# Side-chain changes in a nanobody against Immunity protein 50

A tryptophan on a strand of Immunity protein 50, from Streptomyces, is the landmark of the site examined here. It offers a nanobody both a broad ring and a backbone open to hydrogen bonding. All structures and all shifts in binding described below come from computation, not experiment.

Target sequence, possibly a single domain: MQIKCETWVPSHETRMLDLADIPLVYRDAKESASPTFTWNDLGDEVLIVVVGDDYSTVTLMREDTFYNLAISDSVDMREIQVSGDIAMWPEGQVLPRELGLEVLLRVPDVESLVREYRWEEQ

Starting nanobody, 126 residues: QVQLVESGGGLVQAGDSLRLSCAASGRTFSDFPIAWFRQAPGKEREFVAAIRWKSGKTYYADSVRGRFTISKDNAKNTVNLRMNSLKSEDTAIYYCAAKNPLFYGPMTSEEAYNYWGQGTQVTVSS

Predicted complex (target, then binder):
Amino acid sequence: MQIKCETWVPSHETRMLDLADIPLVYRDAKESASPTFTWNDLGDEVLIVVVGDDYSTVTLMREDTFYNLAISDSVDMREIQVSGDIAMWPEGQVLPRELGLEVLLRVPDVESLVREYRWEEQ
Amino acid sequence: QVQLVESGGGLVQAGDSLRLSCAASGRTFSDFPIAWFRQAPGKEREFVAAIRWKSGKTYYADSVRGRFTISKDNAKNTVNLRMNSLKSEDTAIYYCAAKNPLFYGPMTSEEAYNYWGQGTQVTVSS
């Protein structure tokens, strides 16, 4: 099973990684390179993790809808780095960096993720 | 990454029909939502219609519901907007946009879209 790791700065680079390699690559990832990890990119369910220096975000696409993992109700907007750009995200959906890794390592068991975590429709 | 090119704009009379096309290339995700927005002179850009690429599910602004139809052509990788019963208030620059799923927001919000075409002018004379 492979995870797509993309970095966008200074240029767009793509690596396909086995799940066993993810903890090391994830820990070494730098926000300055705008890293993104994607499971099942061409499938019916897609998991996408954005990694910052002290945060992460998790987005799940199911049945044509995008959901974000939420850890609080805070709707205050915060800047994050996405695909070499700046995006505004609700603070309650900006996660501890380690939570993104924990979730990513749970693929392909999407049903447990849906059951155990809180998901907000974008 | 994603490049969008609109075509089909022009000058028509009220009551006429017009068809816009948006050619998309360079997609990185299997299901980018594609939308049309428009900007009339002196007004803010507003949502017109959107389509989810995989499911084909469609969404319309109230001002165009029943008159405009958004559709896709998978073979040509294009999204089309058929505009019937055009009114002078439909005069605007029409923009095609694609949503990166990592840009927060619903399909009706322009800040959720990060890929934009150059726009095509539609002018409806009364």
């Amino acid at each position: 099973m492979q995870i797509k790791c993309e970095t966008w700065v200074p240029s767009h680079e793509t690596r396909m990684l086995d799940l066993a390699d993810i903890p090391l690559v994830y820990r070494d990832a730098k926000e300055s390179a705008s890293p993104t990890f994607t499971w099942n990119d061409l499938g019916d369910e897609v998991l996408i993790v954005v990694v910052g220096d002290d945060y992460s975000t998790v987005t799940l696409m199911r049945e044509d809808t995008f959901y974000n993992l939420a850890i609080s109700d805070s709707v205050d907007m915060r800047e994050i780095q996405v695909s070499g750009d700046i995006a505004m995200w609700p603070e309650g959906q900006v996660l501890p960096r380690e939570l993104g890794l924990e979730v990513l390592l749970r693929v392909p068991d999407v049903e447990s993720l849906v059951r155990e975590y809180r998901w907000e429709e974008q | 990454q994603v490049q969008l090119v609109e075509s089909g704009g022009g000058l028509v009379q009220a009551g006429d029909s017009l068809r816009l096309s948006c050619a998309a290339s360079g997609r990185t995700f299997s299901d980018f939502p594609i939308a049309w927005f428009r900007q009339a002179p002196g007004k803010e850009r507003e949502f017109v219609a959107a389509i989810r690429w995989k499911s084909g599910k469609t969404y319309y602004a109230d001002s165009v519901r029943g008159r405009f139809t958004i559709s896709k052509d998978n073979a040509k990788n294009t999204v089309n907007l058929r505009m019937n019963s055009l009114k002078s208030e439909d005069t605007a620059i029409y923009y095609c946009a694609a949503k990166n799923p990592l840009f927060y927001g619903p399909m009706t919000s322009e800040e959720a879209y990060n890929y934009w075409g150059q726009g095509t002018q539609v002018t409806v004379s009364s």

Numbering runs sequentially along each chain and follows no antibody scheme. The tryptophan is target W89. From the binder's CDR3 loop, Y104 rests against it, and L102 hydrogen-bonds to it through the backbone while contacting target I48, V50 and V82. In CDR2, binder R52 forms a salt bridge with target D64. Each mutant is compared with its parent sequence, the best design up to that point.

## 1. Positions 31 and 106

Changing D to L at binder position 31 and P to R at position 106 leaves predicted affinity about the same. In CDR1, D31 lies near the like charge of target D64, whereas leucine is neutral and grazes target D41, V46 and F66. In CDR3, arginine skims target Q122 just as proline does. The parent sequence is kept.

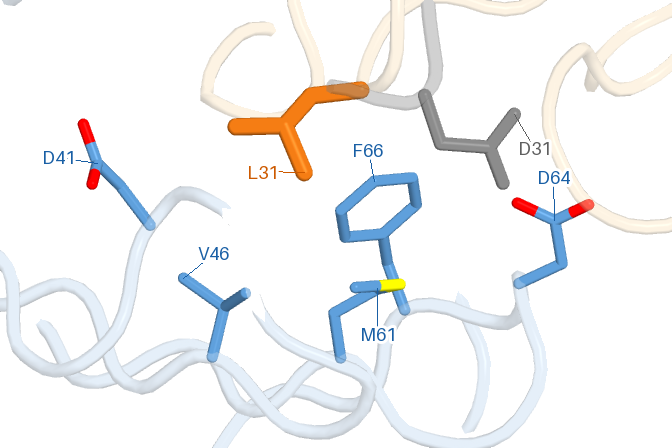
D to L at position 31 with target D41, V46, M61, D64 and F66; close-ups show the old side chain in gray, the new in orange and target residues in blue. These views use one predicted model apiece and draw its polar contacts as dashes; only those that persist from model to model count as bonds in the text.

## 2. Position 106

With P to I at position 106, the binder is predicted to bind worse. The proline makes only glancing contact with target Q122, and the mutant cannot be placed reliably, so contacts offer no explanation. The change is dropped.

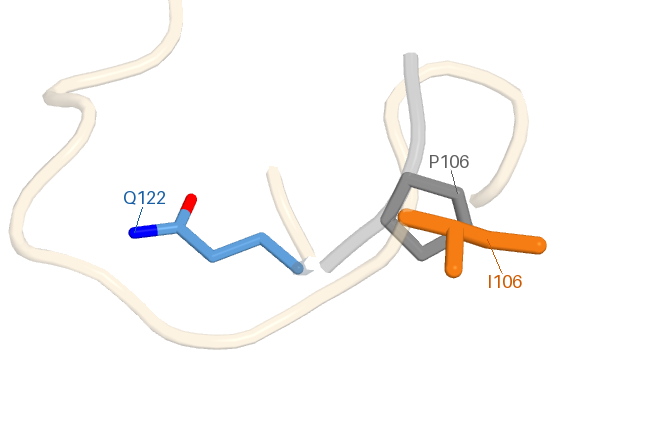
P to I at position 106, with target Q122.

## 3. Position 101

P to R at position 101 is computed to be unfavorable. This CDR3 proline lies against target F66, and its backbone hydrogen-bonds to target Q122. The mutant's placement is uncertain, but a long, charged side chain plausibly makes a poor substitute for a compact ring beside an aromatic surface. Proline stays.

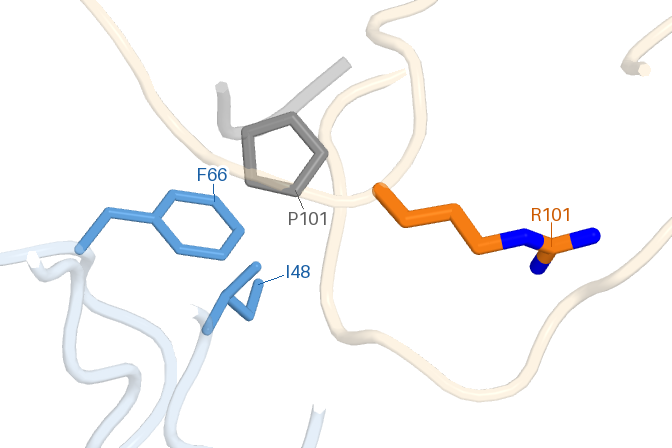
P to R at position 101, with target I48 and F66 and the mutant laid onto the earlier design's pose.

## 4. Position 29

F to W at position 29 makes little difference to the modelled interaction. The CDR1 phenylalanine has no persistent contact with the target. The larger indole just reaches target W8 and D41, apparently too lightly to matter, and is not retained.

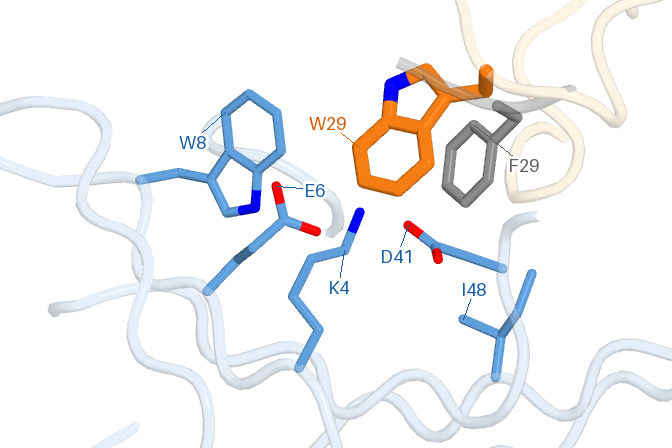
F to W at position 29, with target K4, E6, W8, D41 and I48.

## 5. Position 28

Predicted affinity holds roughly level after T to K at position 28. Neither side chain keeps a contact with the target from this CDR1 position. Although the site contains several acidic residues, the added positive charge finds no steady partner, and threonine remains.

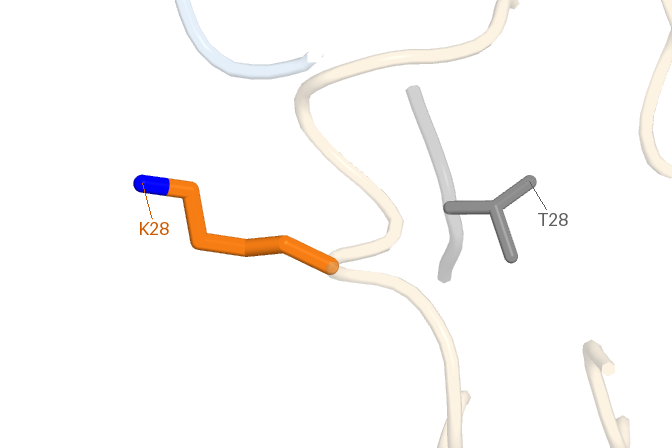
T to K at position 28, with the old binder laid onto the new pose and no target residue near enough to draw.

## 6. Position 31

D to T at position 31 is computed to be roughly neutral. Threonine removes the negative charge near target D64 and brushes target D41, M61 and F66. Relieving that repulsion therefore seems insufficient on its own. The parent sequence stands.

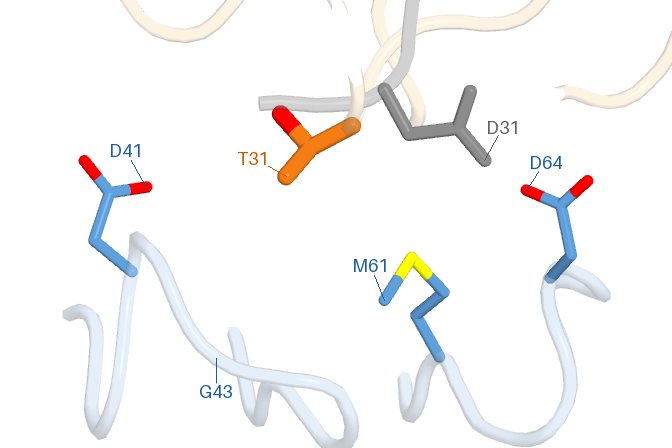
D to T at position 31, with target D41, G43, M61 and D64.

## 7. Positions 30 and 31

The mutant combining S to I at position 30 with D to L at position 31 is predicted to bind about as well as the parent sequence. Isoleucine loses the serine's faint contact with target D41 and L42. Leucine replaces the charge near target D64 and settles against target M61. That pairing suits two nonpolar side chains, but the mutant shows no net benefit and neither change is kept.

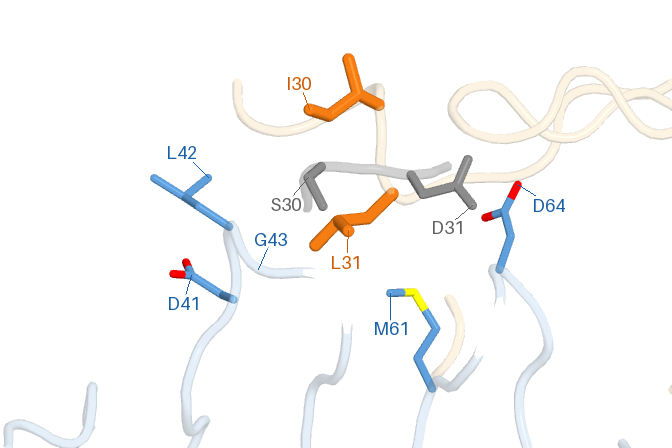
S to I at position 30 and D to L at position 31, with target D41, L42, G43, M61 and D64.

## 8. Position 106

The modelled interaction gets weaker with P to L at position 106. As with isoleucine, proline's light touch on target Q122 gives way to a complex with no dependable geometry. Branched hydrophobic side chains may suit this part of the loop poorly. Size or loss of the proline ring is unlikely to be the whole reason, since the first mutant tolerates arginine. Proline is retained.

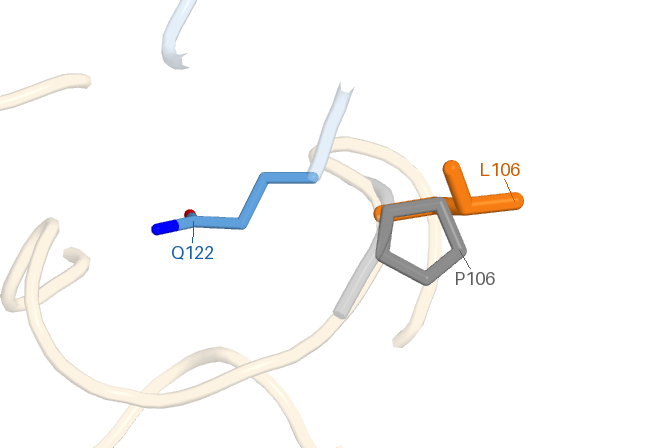
P to L at position 106, with target Q122.

## 9. Position 29

M in place of F at position 29 is expected to have little effect on affinity. Flexible methionine, like the aromatic ring it replaces, forms no lasting contact with the target. The parent sequence is unchanged.

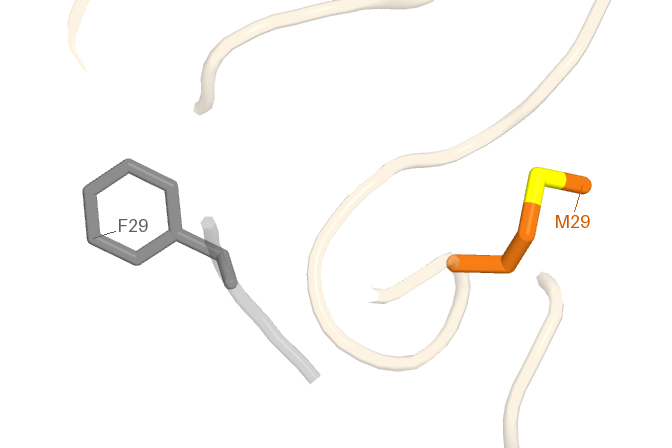
F to M at position 29, with the old binder laid onto the new pose and no target residue within drawing range.

## 10. Positions 31 and 33

Together, D to W at position 31 and P to A at position 33 are expected to enhance affinity. Where aspartate places a like charge near target D64, tryptophan spreads across target D41, V46, I48 and F66. Alanine gives up the proline's contact with F66.

The broad indole may cover this largely hydrophobic patch more fully than leucine or threonine can, and the smaller alanine may give it room. Neither change is tested alone, so the credit belongs to the pair. This mutant becomes the parent sequence.

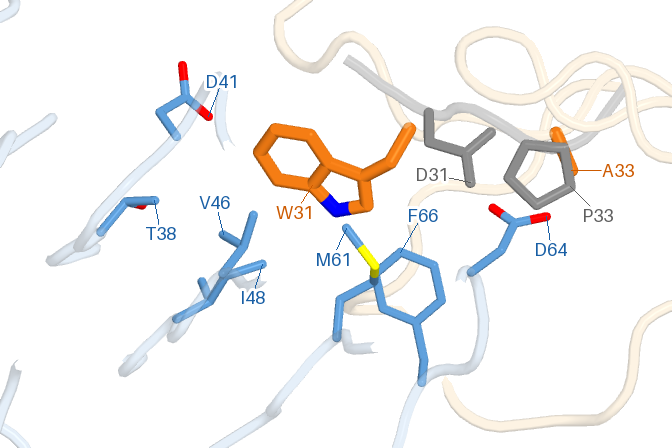
D to W at position 31 and P to A at position 33, with target T38, D41, V46, I48, M61, D64 and F66.

## 11. Positions 102 and 106

Predicted affinity is lower when L to F at position 102 accompanies P to A at position 106. Phenylalanine keeps the leucine's contacts with target I48 and V82, leaves V50, and reaches W8, T36 and S83. Alanine, like proline, only skims target Q122, but the backbone hydrogen bond from binder P101 to Q122 disappears. Either the bulkier ring or the loss of proline could be shifting CDR3, and both changes are discarded.

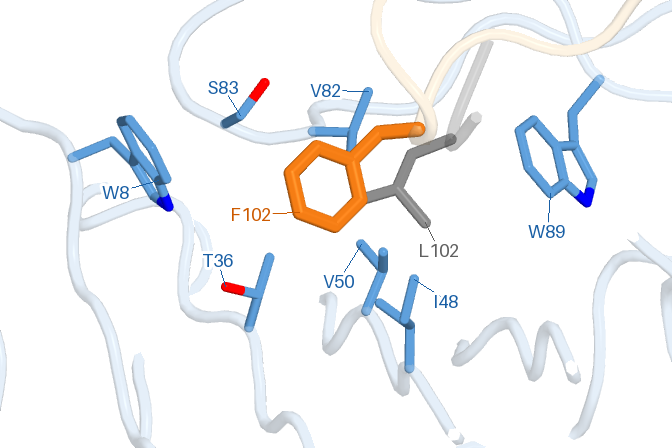
L to F at position 102, with target W8, T36, I48, V50, V82, S83 and W89.

## 12. Position 29

F to L at position 29 is computed to be favorable. In the current parent sequence, phenylalanine grazes target K4 and E6, while leucine has no steady contact, so the position's own contacts do not explain the result.

Elsewhere, binder Y59 gains a hydrogen bond to target D64, and binder L102 meets target T59. Binder K54 trades hydrogen bonds to the backbone of target L42 and G43 for one to that of D41, and binder R52 loses its bond to the D64 backbone. Leucine may let the loops settle differently, although the earlier tryptophan and methionine, tried in another parent sequence, are not direct comparisons. The change is carried forward.

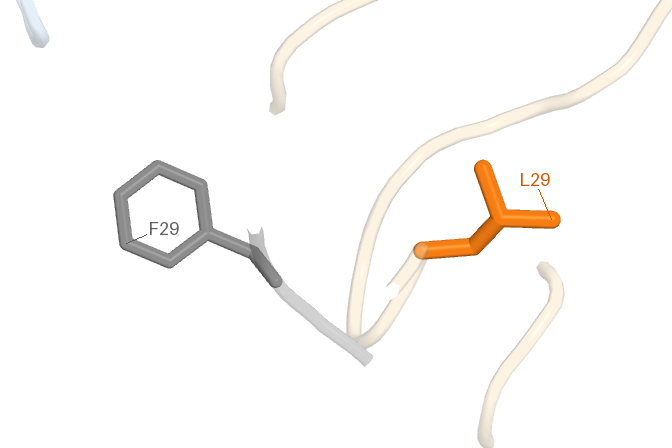
F to L at position 29, with the old binder laid onto the new pose and no target residue close enough to show.

## 13. Position 106

P to R at position 106, now made alone, leaves the modelled interaction about as strong as before. Both residues sit at the fringe of target Q122. Arginine's flexible, charged side chain may be accommodated by solvent without adding a useful contact. Proline stays in the parent sequence.

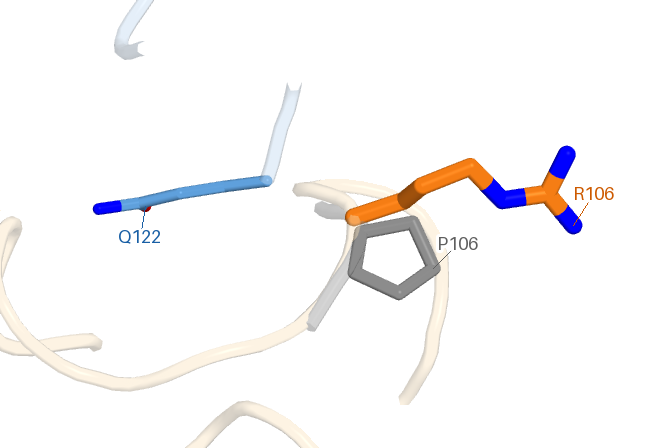
P to R at position 106, with target Q122.

## 14. Position 104

The mutant with Y to R at position 104 is predicted to bind far worse. Tyrosine lies against target W89 and P90. Arginine keeps P90 and hydrogen-bonds to target Q93, but loses W89. Binder R52 also leaves target F66, and binder P101 loses its backbone bond to target Q122, although binder W31 picks up target V46. An aromatic ring beside W89 probably steadies CDR3 in a way the new polar contact cannot. Tyrosine is kept.

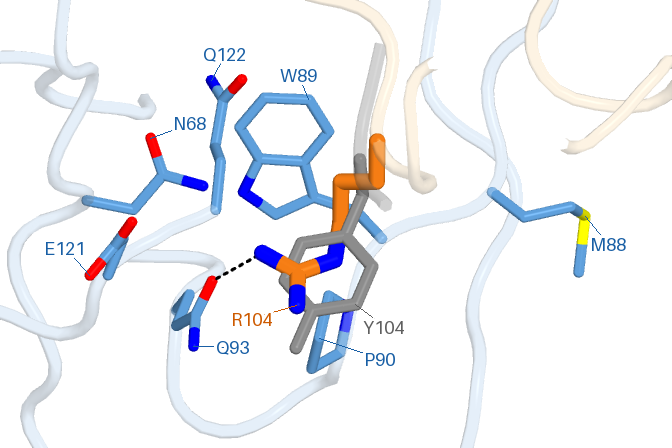
Y to R at position 104, with target N68, M88, W89, P90, Q93, E121 and Q122.

## 15. Positions 27 and 102

R to S at position 27 with L to I at position 102 is expected to reduce affinity sharply. In CDR1, short serine loses the arginine's contact with target W8. In CDR3, isoleucine, which branches nearer the backbone than leucine, keeps target I48 and V82 but not T59.

Hydrogen bonds from binder Y59 to target D64 and from binder Y115 to target D85 also vanish. Binder K54 switches from the backbone of target D41 to that of L42, and binder W31 gains target V46. The loss cannot be assigned to either change alone, and neither is adopted.

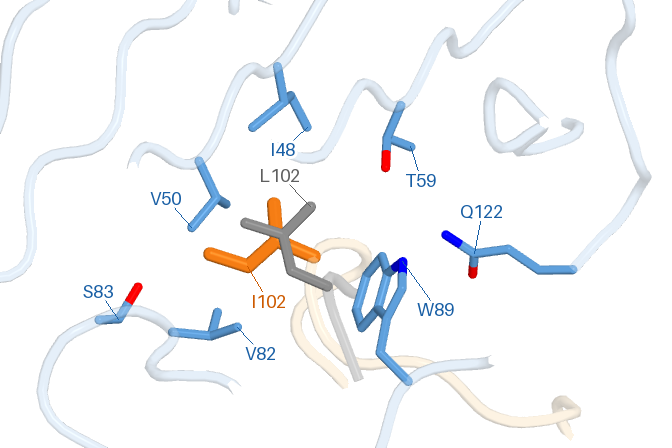
L to I at position 102, with target I48, V50, T59, V82, S83, W89 and Q122.

## 16. Position 103

With F to M at position 103, the modelled interaction gets stronger. Phenylalanine covers target V82, D85, I86 and A87, whereas methionine retains only A87. However, binder N100 now hydrogen-bonds to target S83 and D85, and binder Y115 rests against D85. The slimmer side chain may let these neighbors approach a polar edge that suits them better than it suits a phenyl ring. The change is kept.

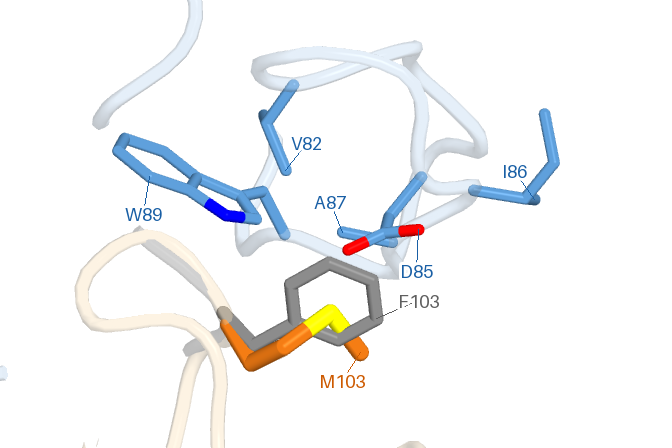
F to M at position 103, with target V82, D85, I86, A87 and W89.

## The resulting design

The best design carries F to L at position 29, D to W at 31, P to A at 33 and F to M at 103. It is predicted to bind far better than the starting nanobody, and its interface is modelled with confidence.

Final sequence: QVQLVESGGGLVQAGDSLRLSCAASGRTLSWFAIAWFRQAPGKEREFVAAIRWKSGKTYYADSVRGRFTISKDNAKNTVNLRMNSLKSEDTAIYYCAAKNPLMYGPMTSEEAYNYWGQGTQVTVSS

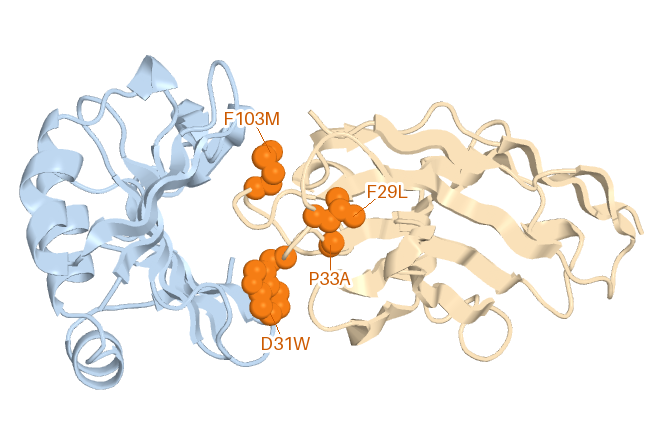
The whole final complex, with the target in pale blue, the binder in pale orange and side chains that differ from the start as orange spheres.

## What the predictions favor

The predictions favor a CDR3 with compact proline at 101 against target F66, leucine at 102 among target I48, T59 and V82, flexible methionine at 103 over target A87, and aromatic tyrosine at 104 against target W89 and P90. In CDR1 they favor tryptophan at 31, finally resting on target M61 and F66, paired with alanine at 33, and leucine at 29, whose role appears indirect.

Polar partners surround this core in the model, though their individual contributions are untested. Binder R52, S55 and Y59 engage target D64, while binder R27, N100, N114 and Y115 engage target D85, with R27 also lying against target W8. Binder K99 and the CDR3 backbone hydrogen-bond to target Q122.

The predictions argue against arginine at 101 and especially at 104, and against isoleucine or leucine at 106. They also disfavor phenylalanine at 102 paired with alanine at 106, and isoleucine at 102 paired with serine at 27. Merely removing the charge at 31 or adding one at 28 brings no computed gain.